Side-chain swaps in a minibinder for a Rubritalea sigma factor

The target is an RNA polymerase sigma-70 factor of the ECF subfamily, from Rubritalea.

Target sequence: MNQPQPTPEDSSTNPVPETFDQLLAQEQEFLRLLIRTIGVSPSDANDVLQEANIYLINNASQFELGTNFRAWASKVVRYRCLQYFRDQKRRPMINLSEQAIDLITEEVCEQYEETERQLRKLNHCIGKLPEEHAEMLKANYHDGMSLKDFAKIHKKSHMAVRKTMSRVRHALKECIEKL

Starting minibinder sequence: MRFSDDDEDIVALMRAIMVLIRKGIPYKDIRDFIKENPDNEDIYKYLVNFLDLFYGFYRLFFRIL

Computed backbone of the complex, before any changes:
């Protein structure tokens, strides 16, 4: 109890969660990923997530703001998934032991957190790019537009766009490595 | 509670899939790896679902860098 843990209020990042509801909303994609990875069928995943959400909301007073919300919510989700496996009316994708679920949950959480750290670095570095370069990245990686189509739409040569992307990727790699 | 033989194989294959994704191995080659390993259709479907979830999650990062 003598070692304080970092809190959302200490990180001072954008966006800053203001309420329990905002924290829960921000974690929905992670919780859904966890539920599906544990082996809950795609057809049941949203129902299991909703069941977990109801429990988290009804027990919000047990969560202390400024502590690790994801860790707390993950425990609730894990518990609900175990109940799902015990429910003989439901059909998981496969039957996993409690020990396998624990190992899978730990691995998923660790990989998600590491990827989030790398994505935060990447987003920080993208924020330093000229607007036109950031737009090109978004079109290509986020919206799935090919560099050839991007060049056509913006009336540029395909080769020029490829050279620009290569320089942008190099600059991003250097920026991330300095962080 | 104890691992079954299937559980140990599933966890090992999931870890292998995560390594292949991180190394930038193309989606098709990872899917082919899964197809050649499990004999059980339910395990195969589960592992392909796992690949789809994590490949999409990691793709943006690895494609940019």
């Amino acid at each position: 109890m003598n070692q304080p843990q970092p809190t959302p209020e200490d990180s001072s990042t954008n966006p800053v969660p203001e309420t329990f509801d905002q924290l829960l909303a921000q974690e929905q994609e992670f919780l859904r990923l966890l539920i599906r990875t544990i082996g809950v069928s795609p057809s049941d995943a949203n129902d299991v997530l909703q069941e977990a959400n109801i429990y988290l909301i009804n027990n919000a007073s047990q969560f202390e703001l400024g502590t690790n919300f994801r860790a707390w919510a993950s425990k609730v989700v894990r518990y609900r998934c175990l109940q799902y496996f015990r429910d003989q009316k439901r059909r998981p994708m496969i039957n996993l032991s409690e020990q396998a679920i624990d190992l899978i949950t730990e691995e998923v959480c660790e990989q998600y957190e590491e990827t989030e750290r790398q994505l935060r670095k990447l987003n920080h570095c993208i924020g330093k790019l000229p607007e036109e370069h950031a737009e090109m990245l978004k079109a290509n990686y986020h919206d799935g537009m090919s560099l050839k189509d991007f060049a056509k739409i913006h009336k540029k040569s395909h080769m020029a766009v490829r050279k620009t992307m290569s320089r942008v990727r190099h600059a991003l790699k250097e920026c991330i490595e300095k962080l | 509670m104890r691992f079954s033989d299937d559980d140990e194989d599933i966890v090992a294959l999931m870890r292998a899939i995560m390594v292949l994704i991180r190394k930038g191995i193309p989606y098709k080659d990872i899917r082919d790896f899964i197809k050649e390993n499990p004999d059980n259709e339910d395990i195969y479907k589960y592992l392909v679902n796992f690949l789809d979830l994590f490949y999409g999650f990691y793709r943006l990062f690895f494609r940019i860098l």

None of these binders has been made or assayed, and all structures and binding effects are predictions.

Trial 1 applies Tyr46Lys + Phe50Val + Phe57His + Tyr58Ala to helix 3 of the starting design, the first template. On the target, the original rings touch Thr37, Gly39, Met93, Ile94, Tyr112 and Thr115, and hydrogen-bond to Gln111 and the Thr37 backbone. As a result of these swaps, predicted affinity decreases sharply. No reliable pose emerges. Removing so much aromatic surface probably undermines packing, though no single swap can be blamed.

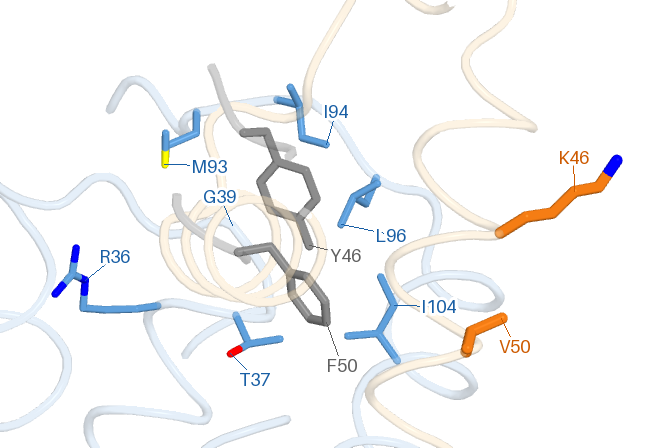
Tyr46Lys + Phe50Val laid onto the template's pose near target Thr37, Met93 and Ile94, with old side chains gray, new ones orange and target residues blue. The close-ups each come from a single predicted structure, whose polar contacts are dashed; the description keeps to bonds found in a majority of the models.

Trial 2 is Val11Glu + Leu60Val. Binder Val11, in helix 1, rests on target Ala100, while Leu60, in helix 3, grazes target Tyr141. The pair is predicted to be unfavorable for binding. The pose shifts, Val60 finds no steady partner, and Glu11 lies near target Glu107, so repulsion between like charges is a plausible cause.

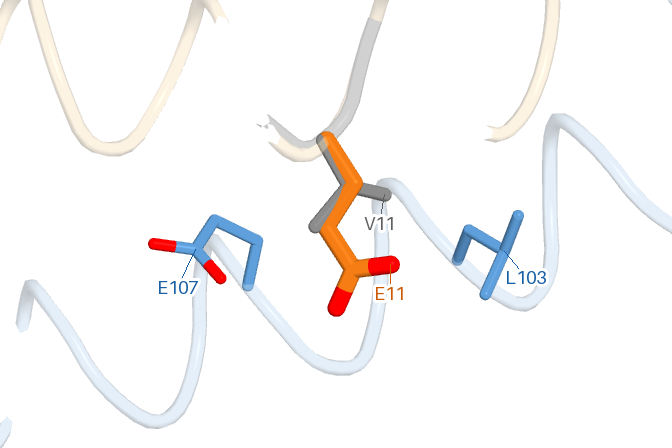
Val11Glu near target Leu103 and Glu107, with the old binder laid onto the new pose.

Trial 3 makes the single swap Leu60Pro at that light contact with target Tyr141. The computed outcome for engagement of the target is essentially no change, and the template stays. Pro60 sits against target Tyr141, while binder Tyr46 loses touch with target Gly39. Proline often disrupts helices, but may be tolerated this near the chain's end.

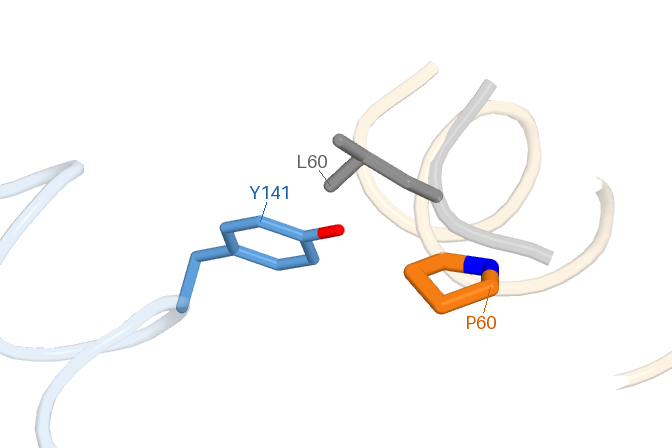
Leu60Pro beside target Tyr141.

Trial 4 combines Phe3Tyr + Phe54Leu + Phe61Glu + Ile64Glu. Phe3, in the binder's opening loop, touches target Gln99, Ala100 and Leu103. In helix 3, Phe54 meets target Leu33, Thr37 and Val108, while Phe61 and Ile64 cover target Gln118, Leu119, Leu122 and Tyr141. In this variant, the modelled bond with the target is far weaker than in the template. The binder cannot be placed with confidence, perhaps because two carboxylates are costly to bury against a largely nonpolar patch.

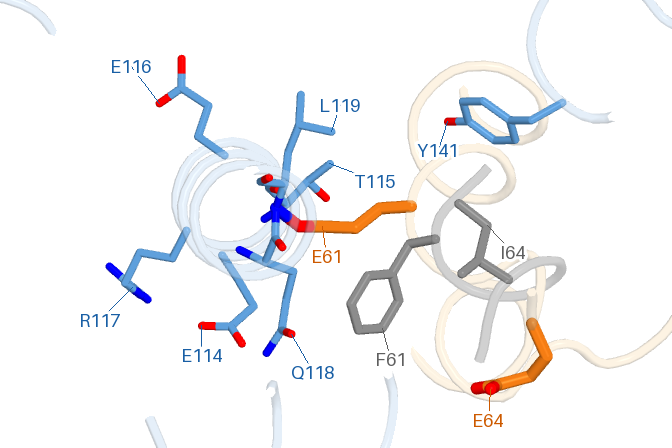
Phe61Glu + Ile64Glu with target Gln118, Leu119 and Tyr141.

Trial 5 puts Met1Asn + Arg2Phe in the opening loop, where the Met1 backbone hydrogen-bonds to target Gln99 and Arg2 only brushes it. With these swaps, predicted affinity holds, and the template is kept. The backbone bond passes to Phe2, which suggests that it depends little on either side chain.

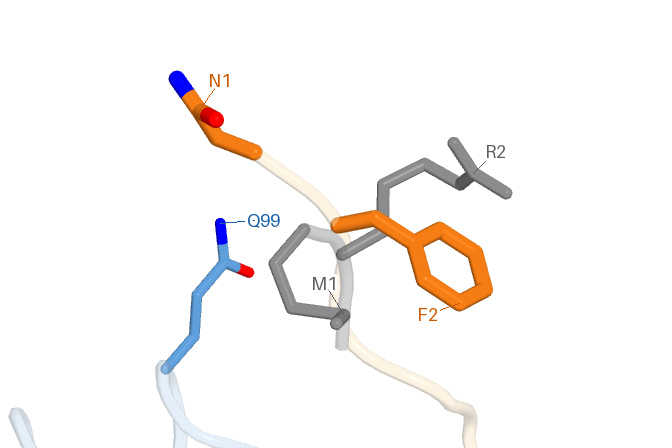
Met1Asn + Arg2Phe near target Gln99, with the old binder laid onto the new pose.

Trial 6 is Val11Ala + Ile64Pro. Val11 touches target Ala100, and Ile64 lies against target Leu122 and Tyr141, its backbone bonded to target Arg169. The predicted effect on binding is unfavorable. There is no dependable pose to inspect, but both swaps trim nonpolar surface, and proline may also distort the end of the helix.

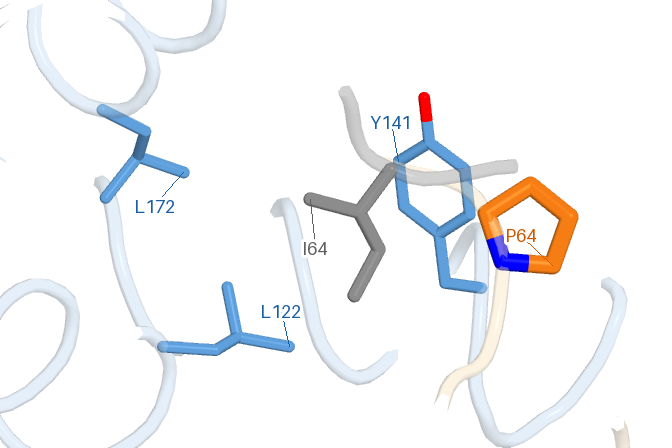
Ile64Pro with target Leu122, Tyr141 and Leu172.

Trial 7 brings Arg22Asn + Phe50Gln + Phe57Ile + Ile64Asp. Arg22, in helix 1, just reaches target Gln111. Phe50 contacts target Thr37, Phe57 target Tyr112 and Thr115, and Ile64 target Leu122 and Tyr141. The expected outcome for engagement is a large loss. The pose is unresolved, and putting polar groups at the hydrophobic positions 50 and 64 is a likely contributor.

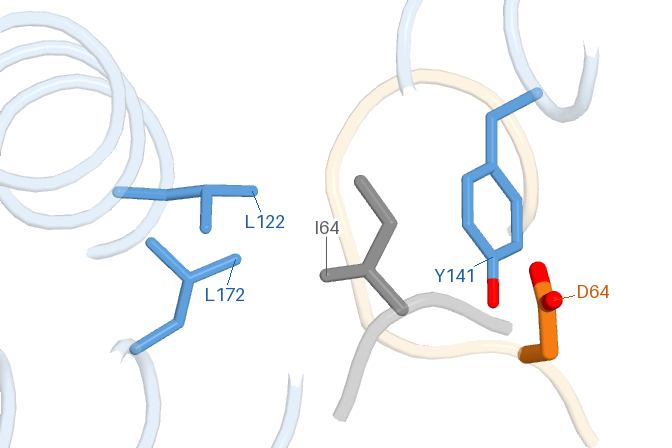
Ile64Asp laid onto the template's pose near target Leu122, Tyr141 and Leu172.

Trial 8 is Arg15His + Asn49Glu. Arg15, in helix 1, skims target Leu103 and Glu107, while Asn49, in helix 3, hydrogen-bonds to target Arg36 and touches target Met93. This variant is predicted to bind more weakly than the template. His15 gains a hydrogen bond to target Glu107, but Glu49 keeps only the methionine contact and forms no salt bridge with the arginine. The lost bond may outweigh the new one.

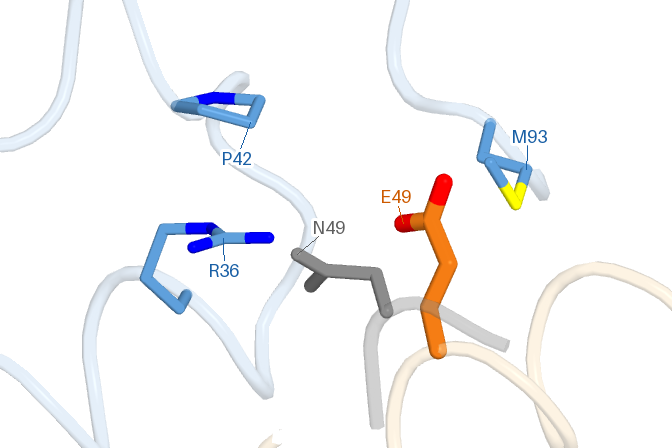
Asn49Glu with target Arg36, Pro42 and Met93.

Trial 9 combines Asp7Gln + Ile10Gln + Ile43Gln + Leu53Trp. In helix 1, Asp7 hydrogen-bonds to target Ser97 and Ile10 leans on target Ile94 and Leu96. In helix 3, Ile43 grazes target Ile94 and Leu53 meets target Leu33 and Arg36. As a result of the swaps, computed affinity falls steeply. No trustworthy pose is found. A loosened hold on the target's loop or crowding by tryptophan could be responsible.

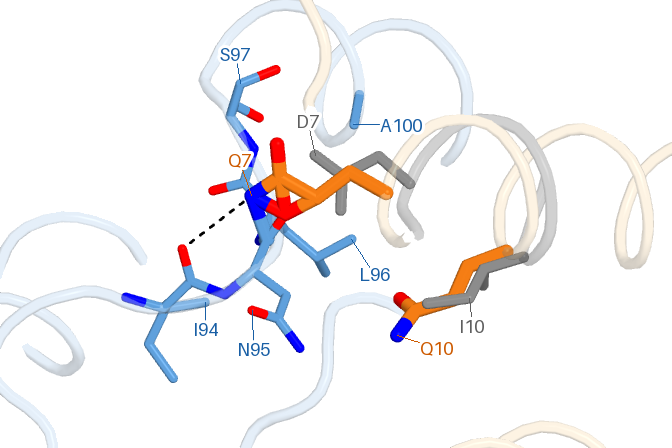
Asp7Gln + Ile10Gln with target Ile94, Leu96 and Ser97.

Trial 10 is Phe57Arg + Arg63Tyr, both in helix 3. Phe57 lies on target Tyr112 and Thr115, and Arg63 touches target Tyr141 and bonds to it through the binder backbone. The pair is predicted to be favorable, and the variant becomes the template. Arg57 contacts target Leu33 and Tyr112, while Tyr63 stays against target Tyr141 without the bond. Binder Leu60 gains target Leu122, and binder Phe61 loses target Leu119. Contact between the two tyrosine rings may explain the gain, but neither swap is isolated here.

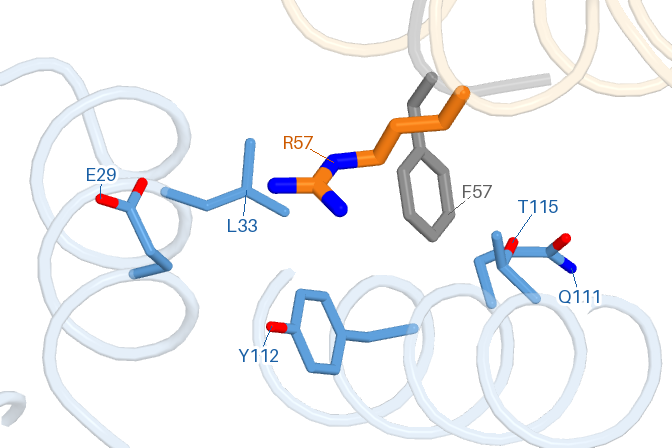
Phe57Arg with target Glu29, Leu33, Tyr112 and Thr115.

Trial 11 applies Tyr46Gln + Phe50Trp + Leu53Glu + Ile64Lys. The first three positions cover target Leu33, Arg36, Thr37, Gly39 and Ile94, and Ile64 now touches target Leu137, Tyr141 and Leu172. The modelled outcome for engagement is a heavy loss. The binder has no settled placement, plausibly because two hydrophobic contact residues become charged.

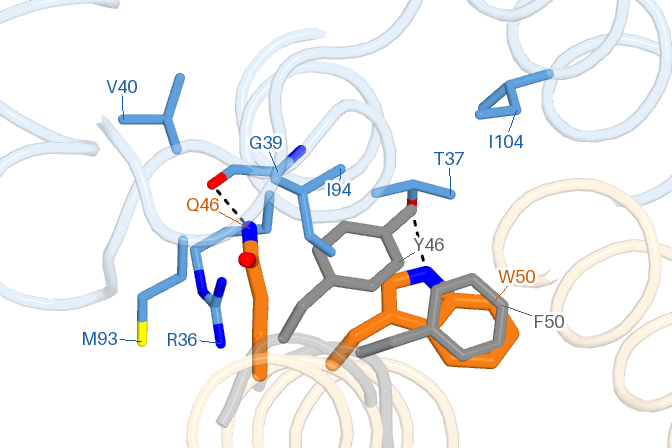
Tyr46Gln + Phe50Trp with target Thr37, Gly39 and Ile94.

Trial 12 is Leu53Trp + Arg57Pro + Phe61Met + Tyr63Leu. Leu53 and Arg57 share target Leu33 and reach target Arg36 and Tyr112 respectively. Phe61 meets target Gln118, and Tyr63 target Tyr141. In this variant, predicted binding is much weaker than in the template. The new contacts are uncertain, but proline may break helix 3 at this position, and tryptophan may be too bulky.

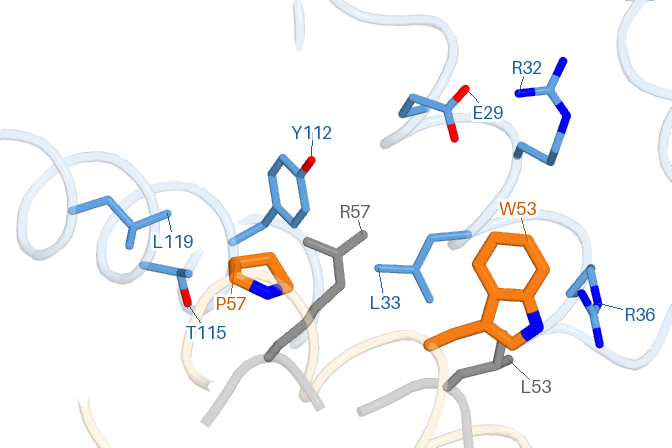
Leu53Trp + Arg57Pro with target Leu33, Arg36 and Tyr112.

Trial 13 tests Arg22Asn alone, on a template where Arg22 hydrogen-bonds to target Gln111. After the swap, expected affinity is about level, and the template stands. The shorter Asn22 hardly reaches that glutamine, while binder Tyr58 settles against it and binder Phe61 regains target Leu119. The hydrogen bond seems dispensable, or these contacts offset its loss.

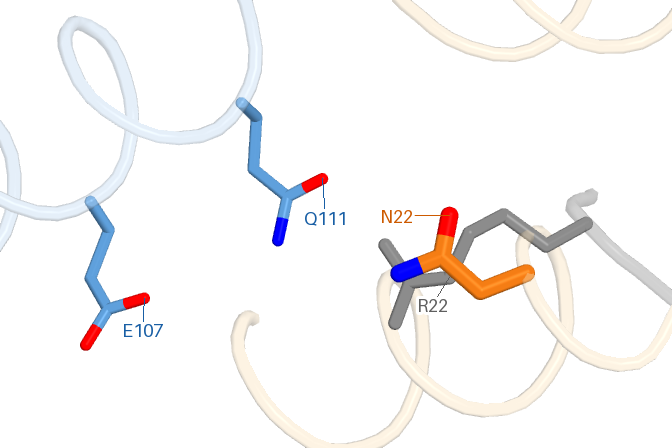
Arg22Asn with target Glu107 and Gln111.

Trial 14 combines Asp9Lys + Tyr46Val + Leu60Pro + Leu65Gln. Asp9, in helix 1, has no steady target partner. Tyr46 bonds to the backbone of target Thr37 and touches target Gly39 and Ile94, Leu60 meets target Leu122 and Tyr141, and the terminal Leu65 rests on target Lys173. The set is computed to be favorable for binding, and all four swaps enter the template.

The pose shifts, bringing Val46 onto target Ile104 and Pro60 onto target Leu119 and Tyr141, while Lys9 and Gln65 make little or no contact. Binder Ile10, Val11 and Asp42 gain target Ile104, Glu107 and Ile94 respectively, and binder Asn49 loses its bond to target Arg36. The smaller valine may let the binder reseat itself, though the credit belongs to the set.

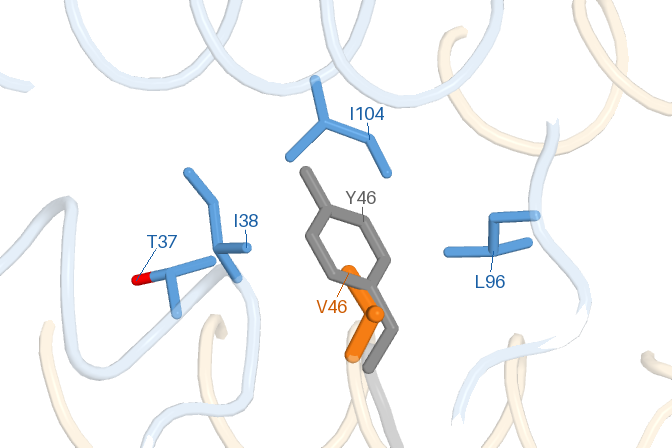
Tyr46Val near target Thr37 and Ile104, with the old binder laid onto the new pose.

Trial 15 is Met14Tyr + Leu53Ile. Met14, in helix 1, lies against target Ile104 and Glu107, and Leu53 against target Leu33, Arg36 and Thr37. The predicted outcome for engagement is a large loss. Tyr14 touches target Ile104 and Thr37 and bonds to the latter's backbone, but Ile53 loses that threonine, and binder Asp42 lets go of target Ile94 and Asn95. A rigid ring and a beta-branched side chain may fit less well than methionine and leucine.

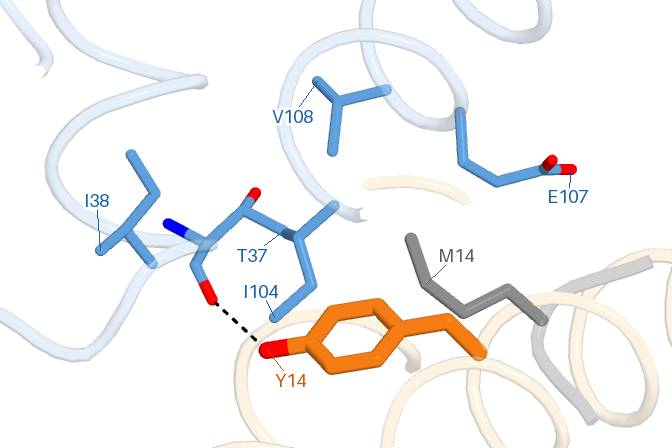
Met14Tyr with target Thr37, Ile104 and Glu107.

Trial 16 brings Val11Ile + Arg22Ser + Leu53Phe + Tyr63Pro. Val11 touches target Leu103 and Glu107, Arg22 bonds to target Gln111, Leu53 meets target Leu33, Arg36 and Thr37, and Tyr63 engages target Tyr141 and Arg169. This variant's modelled bond with the target is far weaker than the template's. Ile11 meets target Leu103 and Ile104, Ser22 loses contact, and Pro63 keeps both partners. Phe53 trades target Arg36 and Thr37 for Glu29 and Tyr112, while binder Val46 and Phe54 lose target Ile104 and Val108. The ring at 53 may be disturbing its neighbours' packing.

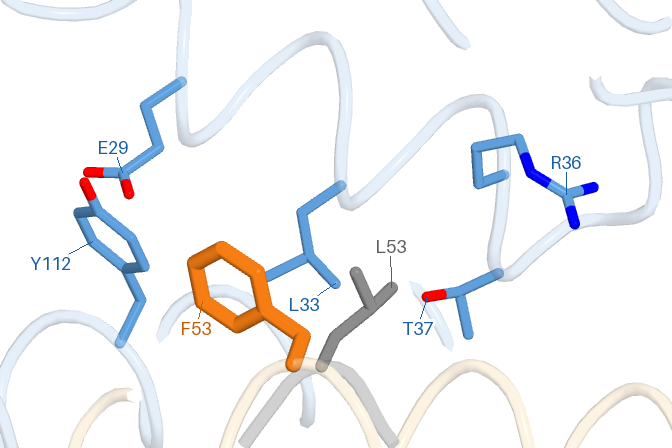
Leu53Phe with target Glu29, Leu33, Arg36, Thr37 and Tyr112.

Trial 17 is Arg57Phe, which restores the starting residue where arginine now forms a salt bridge with target Glu29 and touches target Tyr112. As a result, predicted affinity increases, and the swap is kept. Phe57 nestles among target Leu33, Tyr112, Thr115 and Leu119, and binder Tyr58 gains a hydrogen bond to target Thr115. Filling this mostly nonpolar site appears to be worth more than the salt bridge. That points to Arg63Tyr as the useful swap in trial 10, although the pose has shifted since.

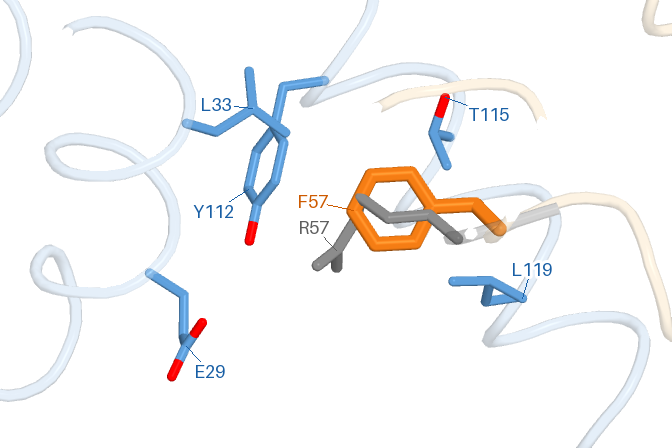
Arg57Phe with target Glu29, Leu33, Tyr112, Thr115 and Leu119.

The best design overall comes from trial 17 and is predicted to bind far better than the start, with a confidently modelled interface. Its net swaps are Asp9Lys + Tyr46Val + Leu60Pro + Arg63Tyr + Leu65Gln.

Final sequence: MRFSDDDEKIVALMRAIMVLIRKGIPYKDIRDFIKENPDNEDIYKVLVNFLDLFYGFYRPFFYIQ

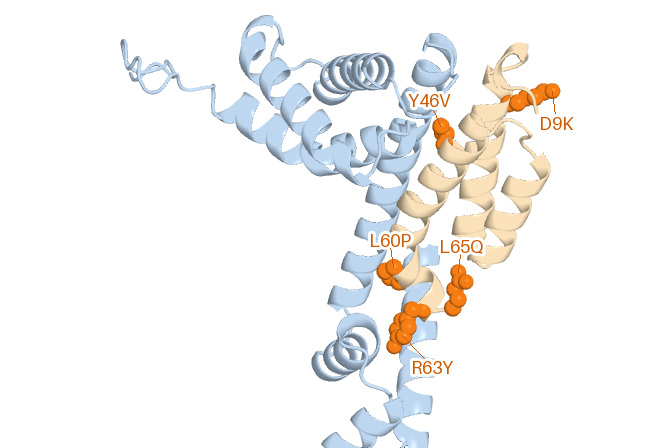
The whole final complex, with the target pale blue, the binder pale orange and side chains that differ from the start as orange spheres.

The predictions favor a long hydrophobic face on binder helix 3. Phe50, Leu53, Phe54 and Phe57 cover the target around Leu33, Thr37, Val108 and Tyr112. Only the preference for phenylalanine over arginine at 57 is shown by a single swap. Leucine is the safest choice at 53, since every variant replacing it fares far worse, though always with other swaps. Farther along, the favored residues are nonpolar or aromatic: binder Pro60, Phe61, Tyr63 and Ile64 cover target Leu119, Leu122, Tyr141 and Leu172.

Around target Leu103 and Ile104, the favored design uses modest nonpolar side chains, namely binder Ile10, Val11, Met14 and Val46. Polar contacts accompany them, with binder Arg15 pairing with target Glu107, and binder Asp42 and Asn49 bonding to the target backbone at Asn95 and Arg36. Binder positions 1, 2 and 22 appear to allow some freedom. The predictions argue against acidic residues at binder positions 11 and 49, charges at 53, 61 or 64, proline at 57 or 64, large rings at 14 or 53, and stripping several aromatic contacts at once, with the caution that each of these lessons comes from combined swaps.